# Fitting a nanobody to a bacterial ammonia monooxygenase

A surface that mixes aromatic rings, charged side chains and exposed backbone poses a chemical problem: a binder must cover the nonpolar parts without stranding the polar groups. The target here was a bacterial ammonia monooxygenase sequence, possibly a single domain, and the binder was a nanobody. All structures and outcomes came from a predictive model, and real binding may differ.

Target: MSKVREIKSSLNETKLLFECPGCGYAHVVDSRWNFNDDFDKPTFSPSVLVNKDDSTRRCHSFVTDGKIRFLDDCYHELAGKTVDLPDLDLDEWE

Starting nanobody: QVQLVETGGGLVQAGGSLRLSCAASGRTISSAPIAWFRQAPGTEREFVALINRIDRTNYADSVKGRFVISRDNDKNMAYLQMNSLKSEDTAIYYCGAVRYLPADLYSDAEGYKYWGQGTQVTVSS

Computed backbone of the complex, before any changes:
Amino acid sequence: MSKVREIKSSLNETKLLFECPGCGYAHVVDSRWNFNDDFDKPTFSPSVLVNKDDSTRRCHSFVTDGKIRFLDDCYHELAGKTVDLPDLDLDEWE
Amino acid sequence: QVQLVETGGGLVQAGGSLRLSCAASGRTISSAPIAWFRQAPGTEREFVALINRIDRTNYADSVKGRFVISRDNDKNMAYLQMNSLKSEDTAIYYCGAVRYLPADLYSDAEGYKYWGQGTQVTVSS
């Protein structure tokens, strides 16, 4: 089951989406990240940092081999932990 | 098809309460982000409240402490309990849904793909 899917921005730029188990939101990366082209065991570099300037909503992680490792500065209860990325439901709402 | 239907709107005196319901059909809204937005005449849709995939909630500052969003996955329903209503809460209220919601779009109507037709809430003083 894929853990990452391609999406298109309003500017037709290809981006990659994964679900964050800590936030309950999707996170989106673009061409600024290196991607190992493995949709089942994704690796991105560098880290993924969402809401950098808002410590009440900051989420900071490394995605490696289909796992997500949260750094200690995350706002949510998975800070400092490593868990599997959720599989995506590729059967989108039709 | 995915359909959302809002109910529970009406006329209420300031200081009163209403409970809005969002019924989904065609597909379950379990483990999906559901939000309420509202629109007064001459304005854009305004974010009100969100319950995300893991039941984490977010509220607009203008409604914090007064409104409570919740869901009942068994009934395929989401709810907005509105307390201490004010005249500025008068609007058409819409529920919106999407399968995967990017974190930076949670309060933006653009982040949601499916919408109901709305239910009118009118708060008299």

Residues are numbered sequentially along each chain, not by an antibody scheme. Every mutation was made in the nanobody, on the best design so far, called the current lead.

## Round 1: L50V and A103E

Leu50 in CDR2 and Ala103 in CDR3 both rested against target Tyr25, and Ala103 paired backbone to backbone with target Ala26. The calculation favored the variant, which became the current lead.

Val50 only grazed Tyr25. Glu103 kept the alanine's contacts, adding a hydrogen bond to target Asn51 and a salt bridge to target Arg57. These polar partners probably helped, though neither mutation was tested alone.

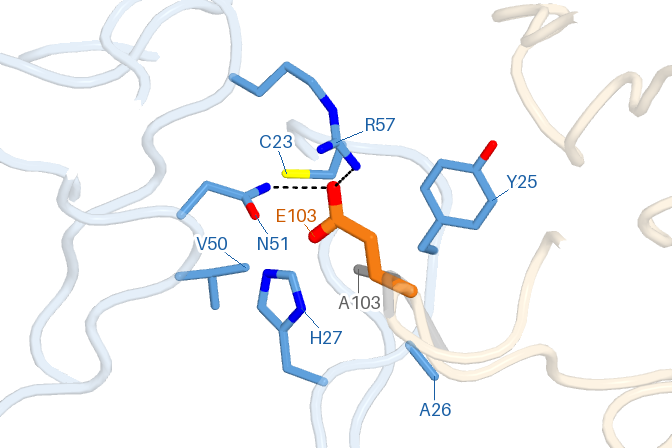
A103E near target Tyr25, Asn51 and Arg57, with the old side chain gray, the new one orange and target residues blue. These views use one predicted model apiece and draw its polar contacts as dashes; the text follows the consensus of the predictions, so the two can differ.

## Round 2: P102G and E103A

In CDR3, Pro102 lay against target Val28, while Glu103 reached target Asn51 and Arg57. This pair was disfavored.

Gly102 lost Val28, and Ala103 lost both polar partners. Glycine may also have loosened the loop.

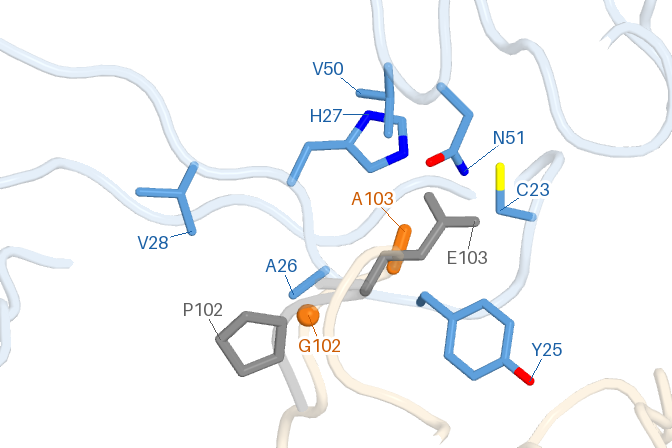
P102G and E103A near target Val28 and Asn51.

## Round 3: E103Y and Y114K

Glu103 held its polar partners, and Tyr114 in CDR3 met the side chain and backbone of target Trp93. Predicted binding was essentially unchanged.

Tyr103 spread across target Cys23, His27 and Val50 and hydrogen-bonded to target Tyr75, perhaps offsetting the lost glutamate bonds. Lys114 touched Trp93 without a hydrogen bond. The lead stayed.

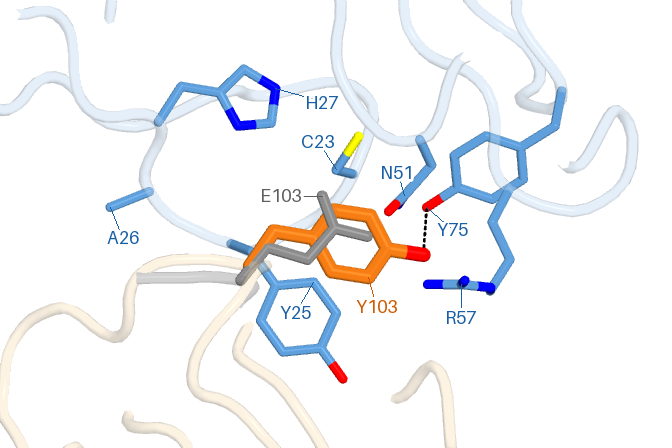
E103Y near target Cys23, His27 and Tyr75.

## Round 4: I54E and R99Y

Ile54 in CDR2 covered target Cys23 and Gly24; Arg99 in CDR3 contacted target Trp93 and formed a salt bridge with target Asp89. The variant was expected to be a much weaker binder.

No reliable pose emerged. Both mutations made the nanobody more negative, which may have suited the target's acidic patches poorly.

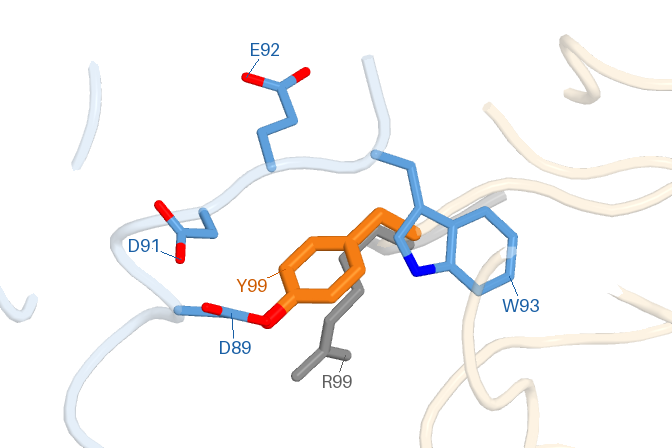
R99Y overlaid on the earlier pose, near target Asp89 and Trp93.

## Round 5: I54L and P102D

Ile54 sat on target Cys23 and Gly24, and Pro102 on target Val28. Expected to be a stronger binder, this variant took over as the current lead.

Leu54 kept only Gly24, and Asp102 still touched Val28. Nanobody Arg56 gained a hydrogen bond to target Tyr75, while nanobody Tyr106 eased off target Tyr25. These small shifts did not clearly explain the gain.

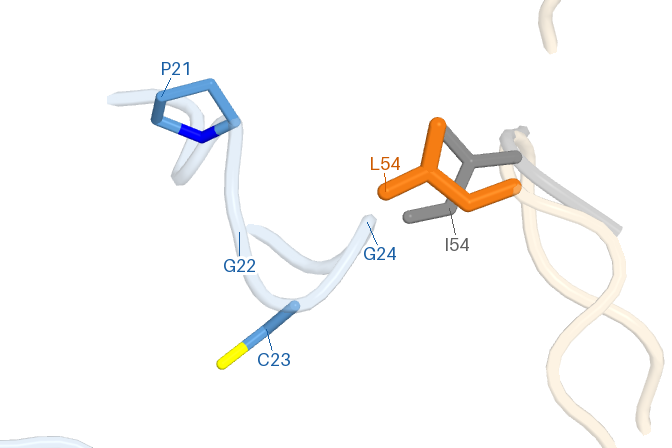
I54L near target Cys23 and Gly24.

## Round 6: A32L and R53Y

Ala32 in CDR1 touched target Trp93, and Arg53 in CDR2 formed a salt bridge with target Glu19. The calculation disfavored the changes.

Leu32 still met Trp93, but nanobody Ala97 no longer did. Tyr53 lay against Glu19 and bonded to the backbone of target Cys20. Losing the charge pair, or crowding Trp93, could account for the decline.

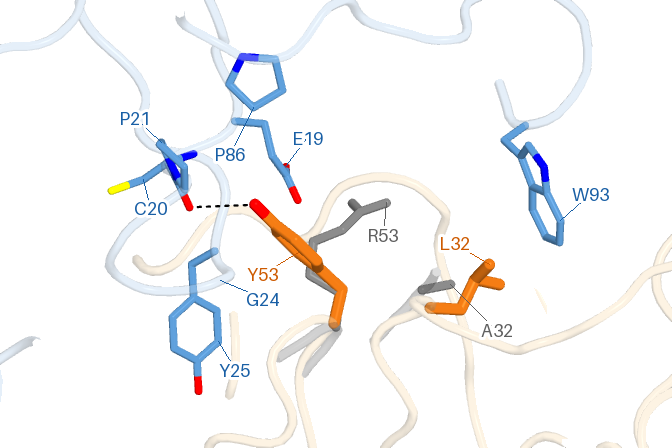
A32L and R53Y near target Trp93, Glu19 and Cys20.

## Round 7: A97V and Y100L

In CDR3, Ala97 contacted target Trp93. Tyr100 rested on target Leu17, Glu19 and Leu88 and hydrogen-bonded to the backbone of target Asp89. The calculation showed no real preference, so the lead stood.

Val97 kept Trp93. Leu100 lost the hydrogen bond but nestled among target Leu17, Leu88 and Leu90, suggesting that nonpolar packing could compensate.

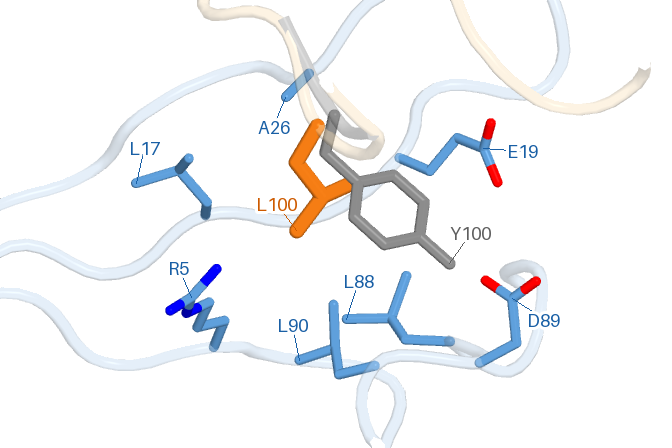
Y100L near target Leu17, Leu88 and Leu90.

## Round 8: R27Y and E103L

Arg27 in CDR1 contacted target Glu92 and Trp93, while Glu103 engaged target Asn51 and Arg57. A weaker binder was predicted.

Tyr27 found no lasting partner. Leu103 packed against target Tyr25, His27 and Val50, but its side chain could not hydrogen-bond. Either loss may have mattered.

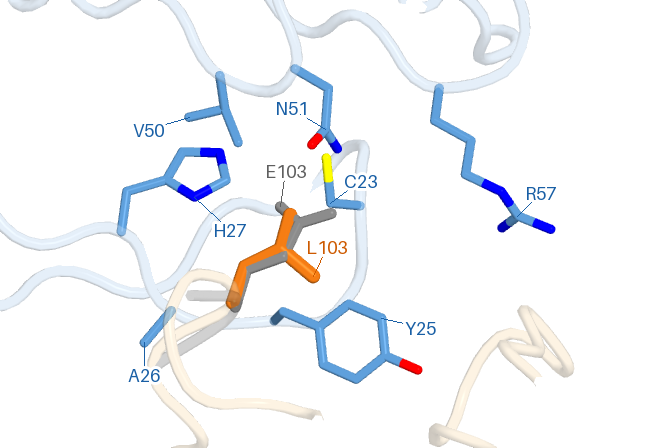
E103L near target Tyr25, His27 and Val50.

## Round 9: E103N and K113R

Glu103 bonded to target Asn51 and Arg57, and Lys113 in CDR3 to the backbone of target Glu94. Predicted binding held about level, leaving the lead in place.

Asn103 retained the Asn51 hydrogen bond, and Arg113 merely brushed target Trp93. The salt bridge to Arg57 therefore seemed dispensable.

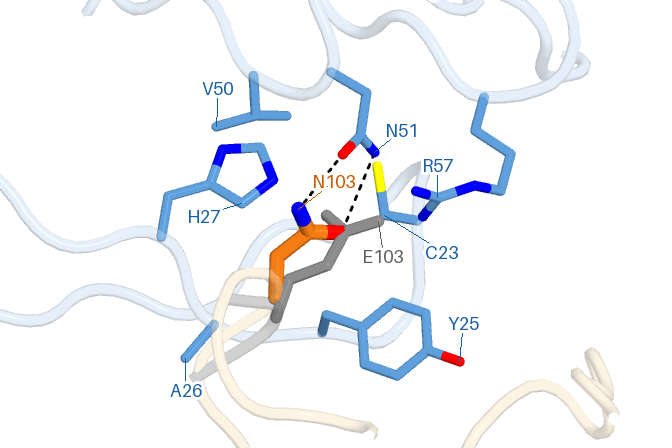
E103N near target Asn51 and Arg57.

## Round 10: N58T and Y106K

Asn58 in CDR2 hydrogen-bonded to target Tyr25, while Tyr106 in CDR3 skimmed target Tyr25 and Arg57. The pair was strongly disfavored.

The model could not place this variant confidently. Threonine may have missed Tyr25, or lysine may have repelled Arg57 or unsettled CDR3.

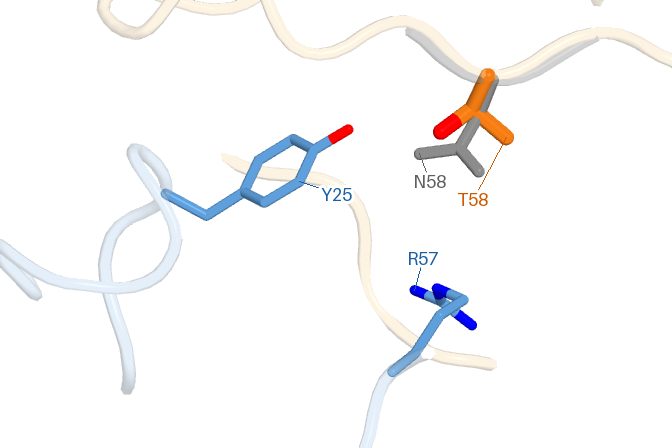
N58T overlaid on the earlier pose, near target Tyr25 and Arg57.

## Round 11: R53K and Y106P

Arg53 paired with target Glu19, and Tyr106 made only glancing contact with target Tyr25 and Arg57. Far weaker binding was expected.

Lys53 preserved the salt bridge, but Pro106 made no stable contact, and nanobody Asn52 lost its hold on target Cys23, Gly24 and Tyr25. Tyr106 may have supported the loops' shape, although it was never changed alone.

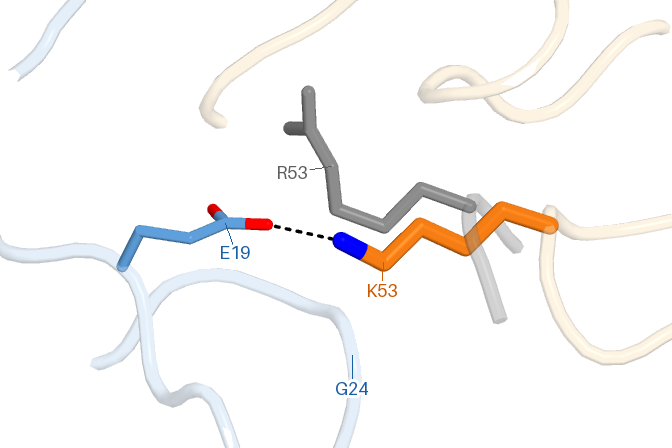
R53K near target Glu19 and Gly24.

## Round 12: Y100I and E103D

Tyr100 spanned target Leu17, Glu19, Leu88 and Asp89; Glu103 reached target Asn51 and Arg57. The calculation disfavored this combination.

Asp103 kept both polar partners, whereas Ile100 touched only target Leu17 and Leu90. Unlike leucine, it missed Leu88, so poorer filling of this patch was a plausible cause.

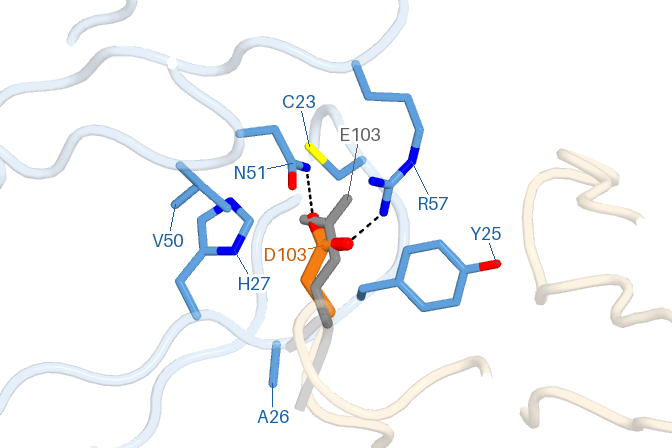
E103D near target Asn51 and Arg57.

## Round 13: L101F and Y114L

Leu101 in CDR3 packed against target Tyr25 and paired with the backbone of target Ala26. Tyr114 contacted target Trp93. This variant was predicted to bind much more weakly.

Phe101 kept the backbone pairing but lost Tyr25. Leu114 lost the hydrogen bond to Trp93, as Lys114 had without an overall penalty, hinting that the bulkier phenylalanine fitted badly.

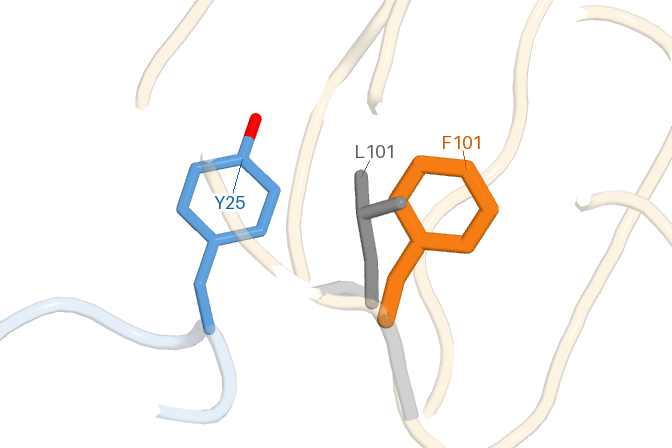
L101F near target Tyr25.

## Round 14: D102W and E103M

Asp102 touched target Val28, and Glu103 bonded to target Asn51 and Arg57. The result was disfavored.

Trp102 still met Val28. Met103 packed widely, from target Cys23 to Tyr75, but made no side-chain hydrogen bond, and nanobody Arg56 lost its bond to Tyr75. Added bulk apparently did not replace polar contacts.

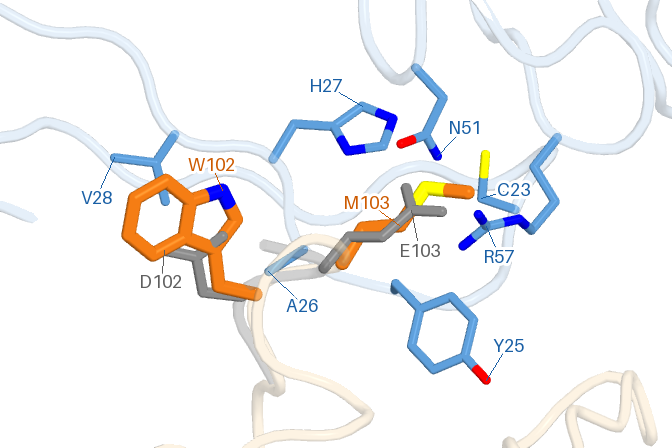
D102W and E103M near target Val28, Tyr25 and Arg57.

## Round 15: T28D and D102V

Thr28 in CDR1 grazed target Trp93, while Asp102 rested on target Val28. The variant was neither favored nor disfavored, and the lead remained.

Both new residues reproduced the old contacts, suggesting that position 102 did not need a charge.

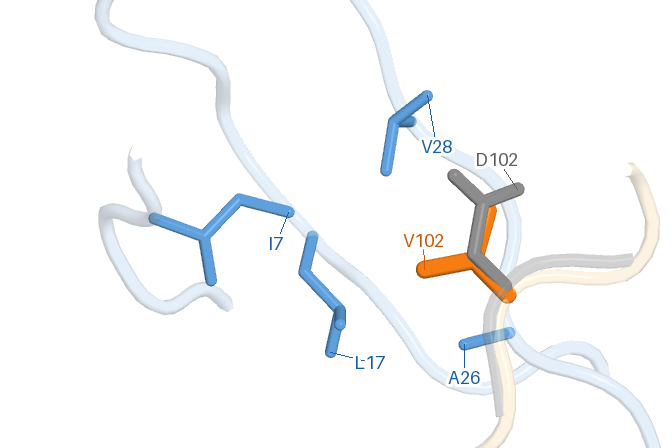
D102V near target Val28.

## Round 16: R27N and N58Y

Arg27 contacted target Glu92 and Trp93, and Asn58 hydrogen-bonded to target Tyr25. The calculation favored these mutations, and both were kept.

Asn27 retained only Trp93. Tyr58 packed against target Tyr25 and Arg57 and hydrogen-bonded to target Asn51. Nanobody Arg56 and Thr57 gained backbone hydrogen bonds, while Glu103 lost its salt bridge. A closer fit of CDR2 probably contributed.

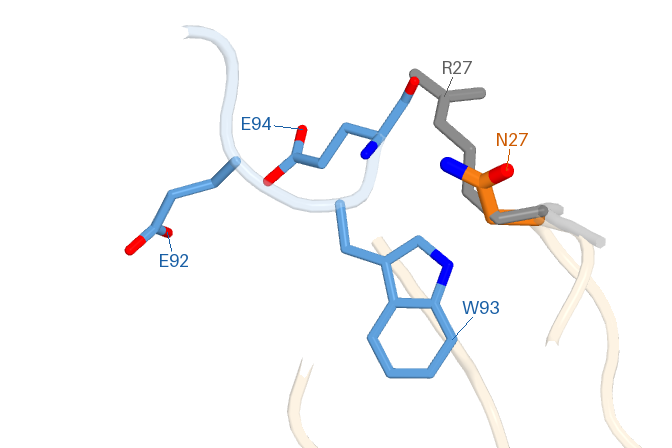
R27N near target Glu92 and Trp93.

## The resulting design

The round 16 design was the best overall, carrying R27N, L50V, I54L, N58Y, P102D and A103E. Its modelled interface was confident, and it was expected to be a far stronger binder than the starting nanobody.

Final nanobody: QVQLVETGGGLVQAGGSLRLSCAASGNTISSAPIAWFRQAPGTEREFVAVINRLDRTYYADSVKGRFVISRDNDKNMAYLQMNSLKSEDTAIYYCGAVRYLDEDLYSDAEGYKYWGQGTQVTVSS

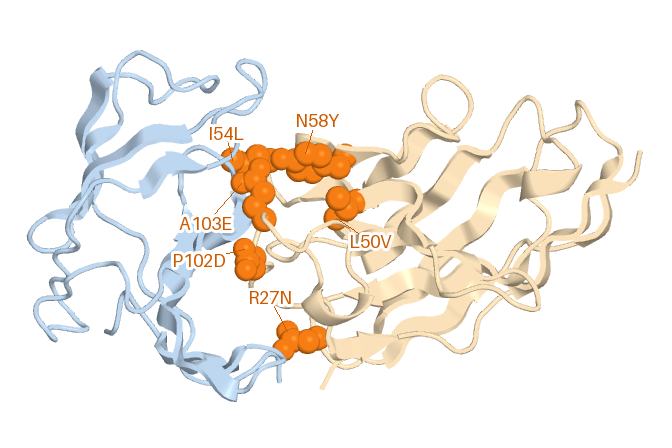
The final complex, with the target pale blue, the nanobody pale orange and mutated side chains as orange spheres.

## What this target wants from a binder

The predictions favored covering two target aromatics: Tyr25, with nanobody Asn52, Tyr58 and Leu101, and Trp93, with CDR1, Ala97, Arg99 and Tyr114. Nanobody positions 101 and 103 anchored CDR3 through backbone pairing with target Ala26.

Position 103 did best with a side chain able to hydrogen-bond, such as glutamate, asparagine or tyrosine. Position 100 accepted tyrosine or leucine against target Leu17 and Leu88, and position 102 accepted aspartate or valine. Nanobody Arg53 and Arg56 complemented target Glu19 and Glu77.

Because mutations came in pairs, the warnings are tentative. The predictions argued against purely nonpolar residues at 103, isoleucine at 100, phenylalanine at 101, glycine or tryptophan at 102, replacing Tyr106 with lysine or proline, and losing the positive charge at 53 or 99.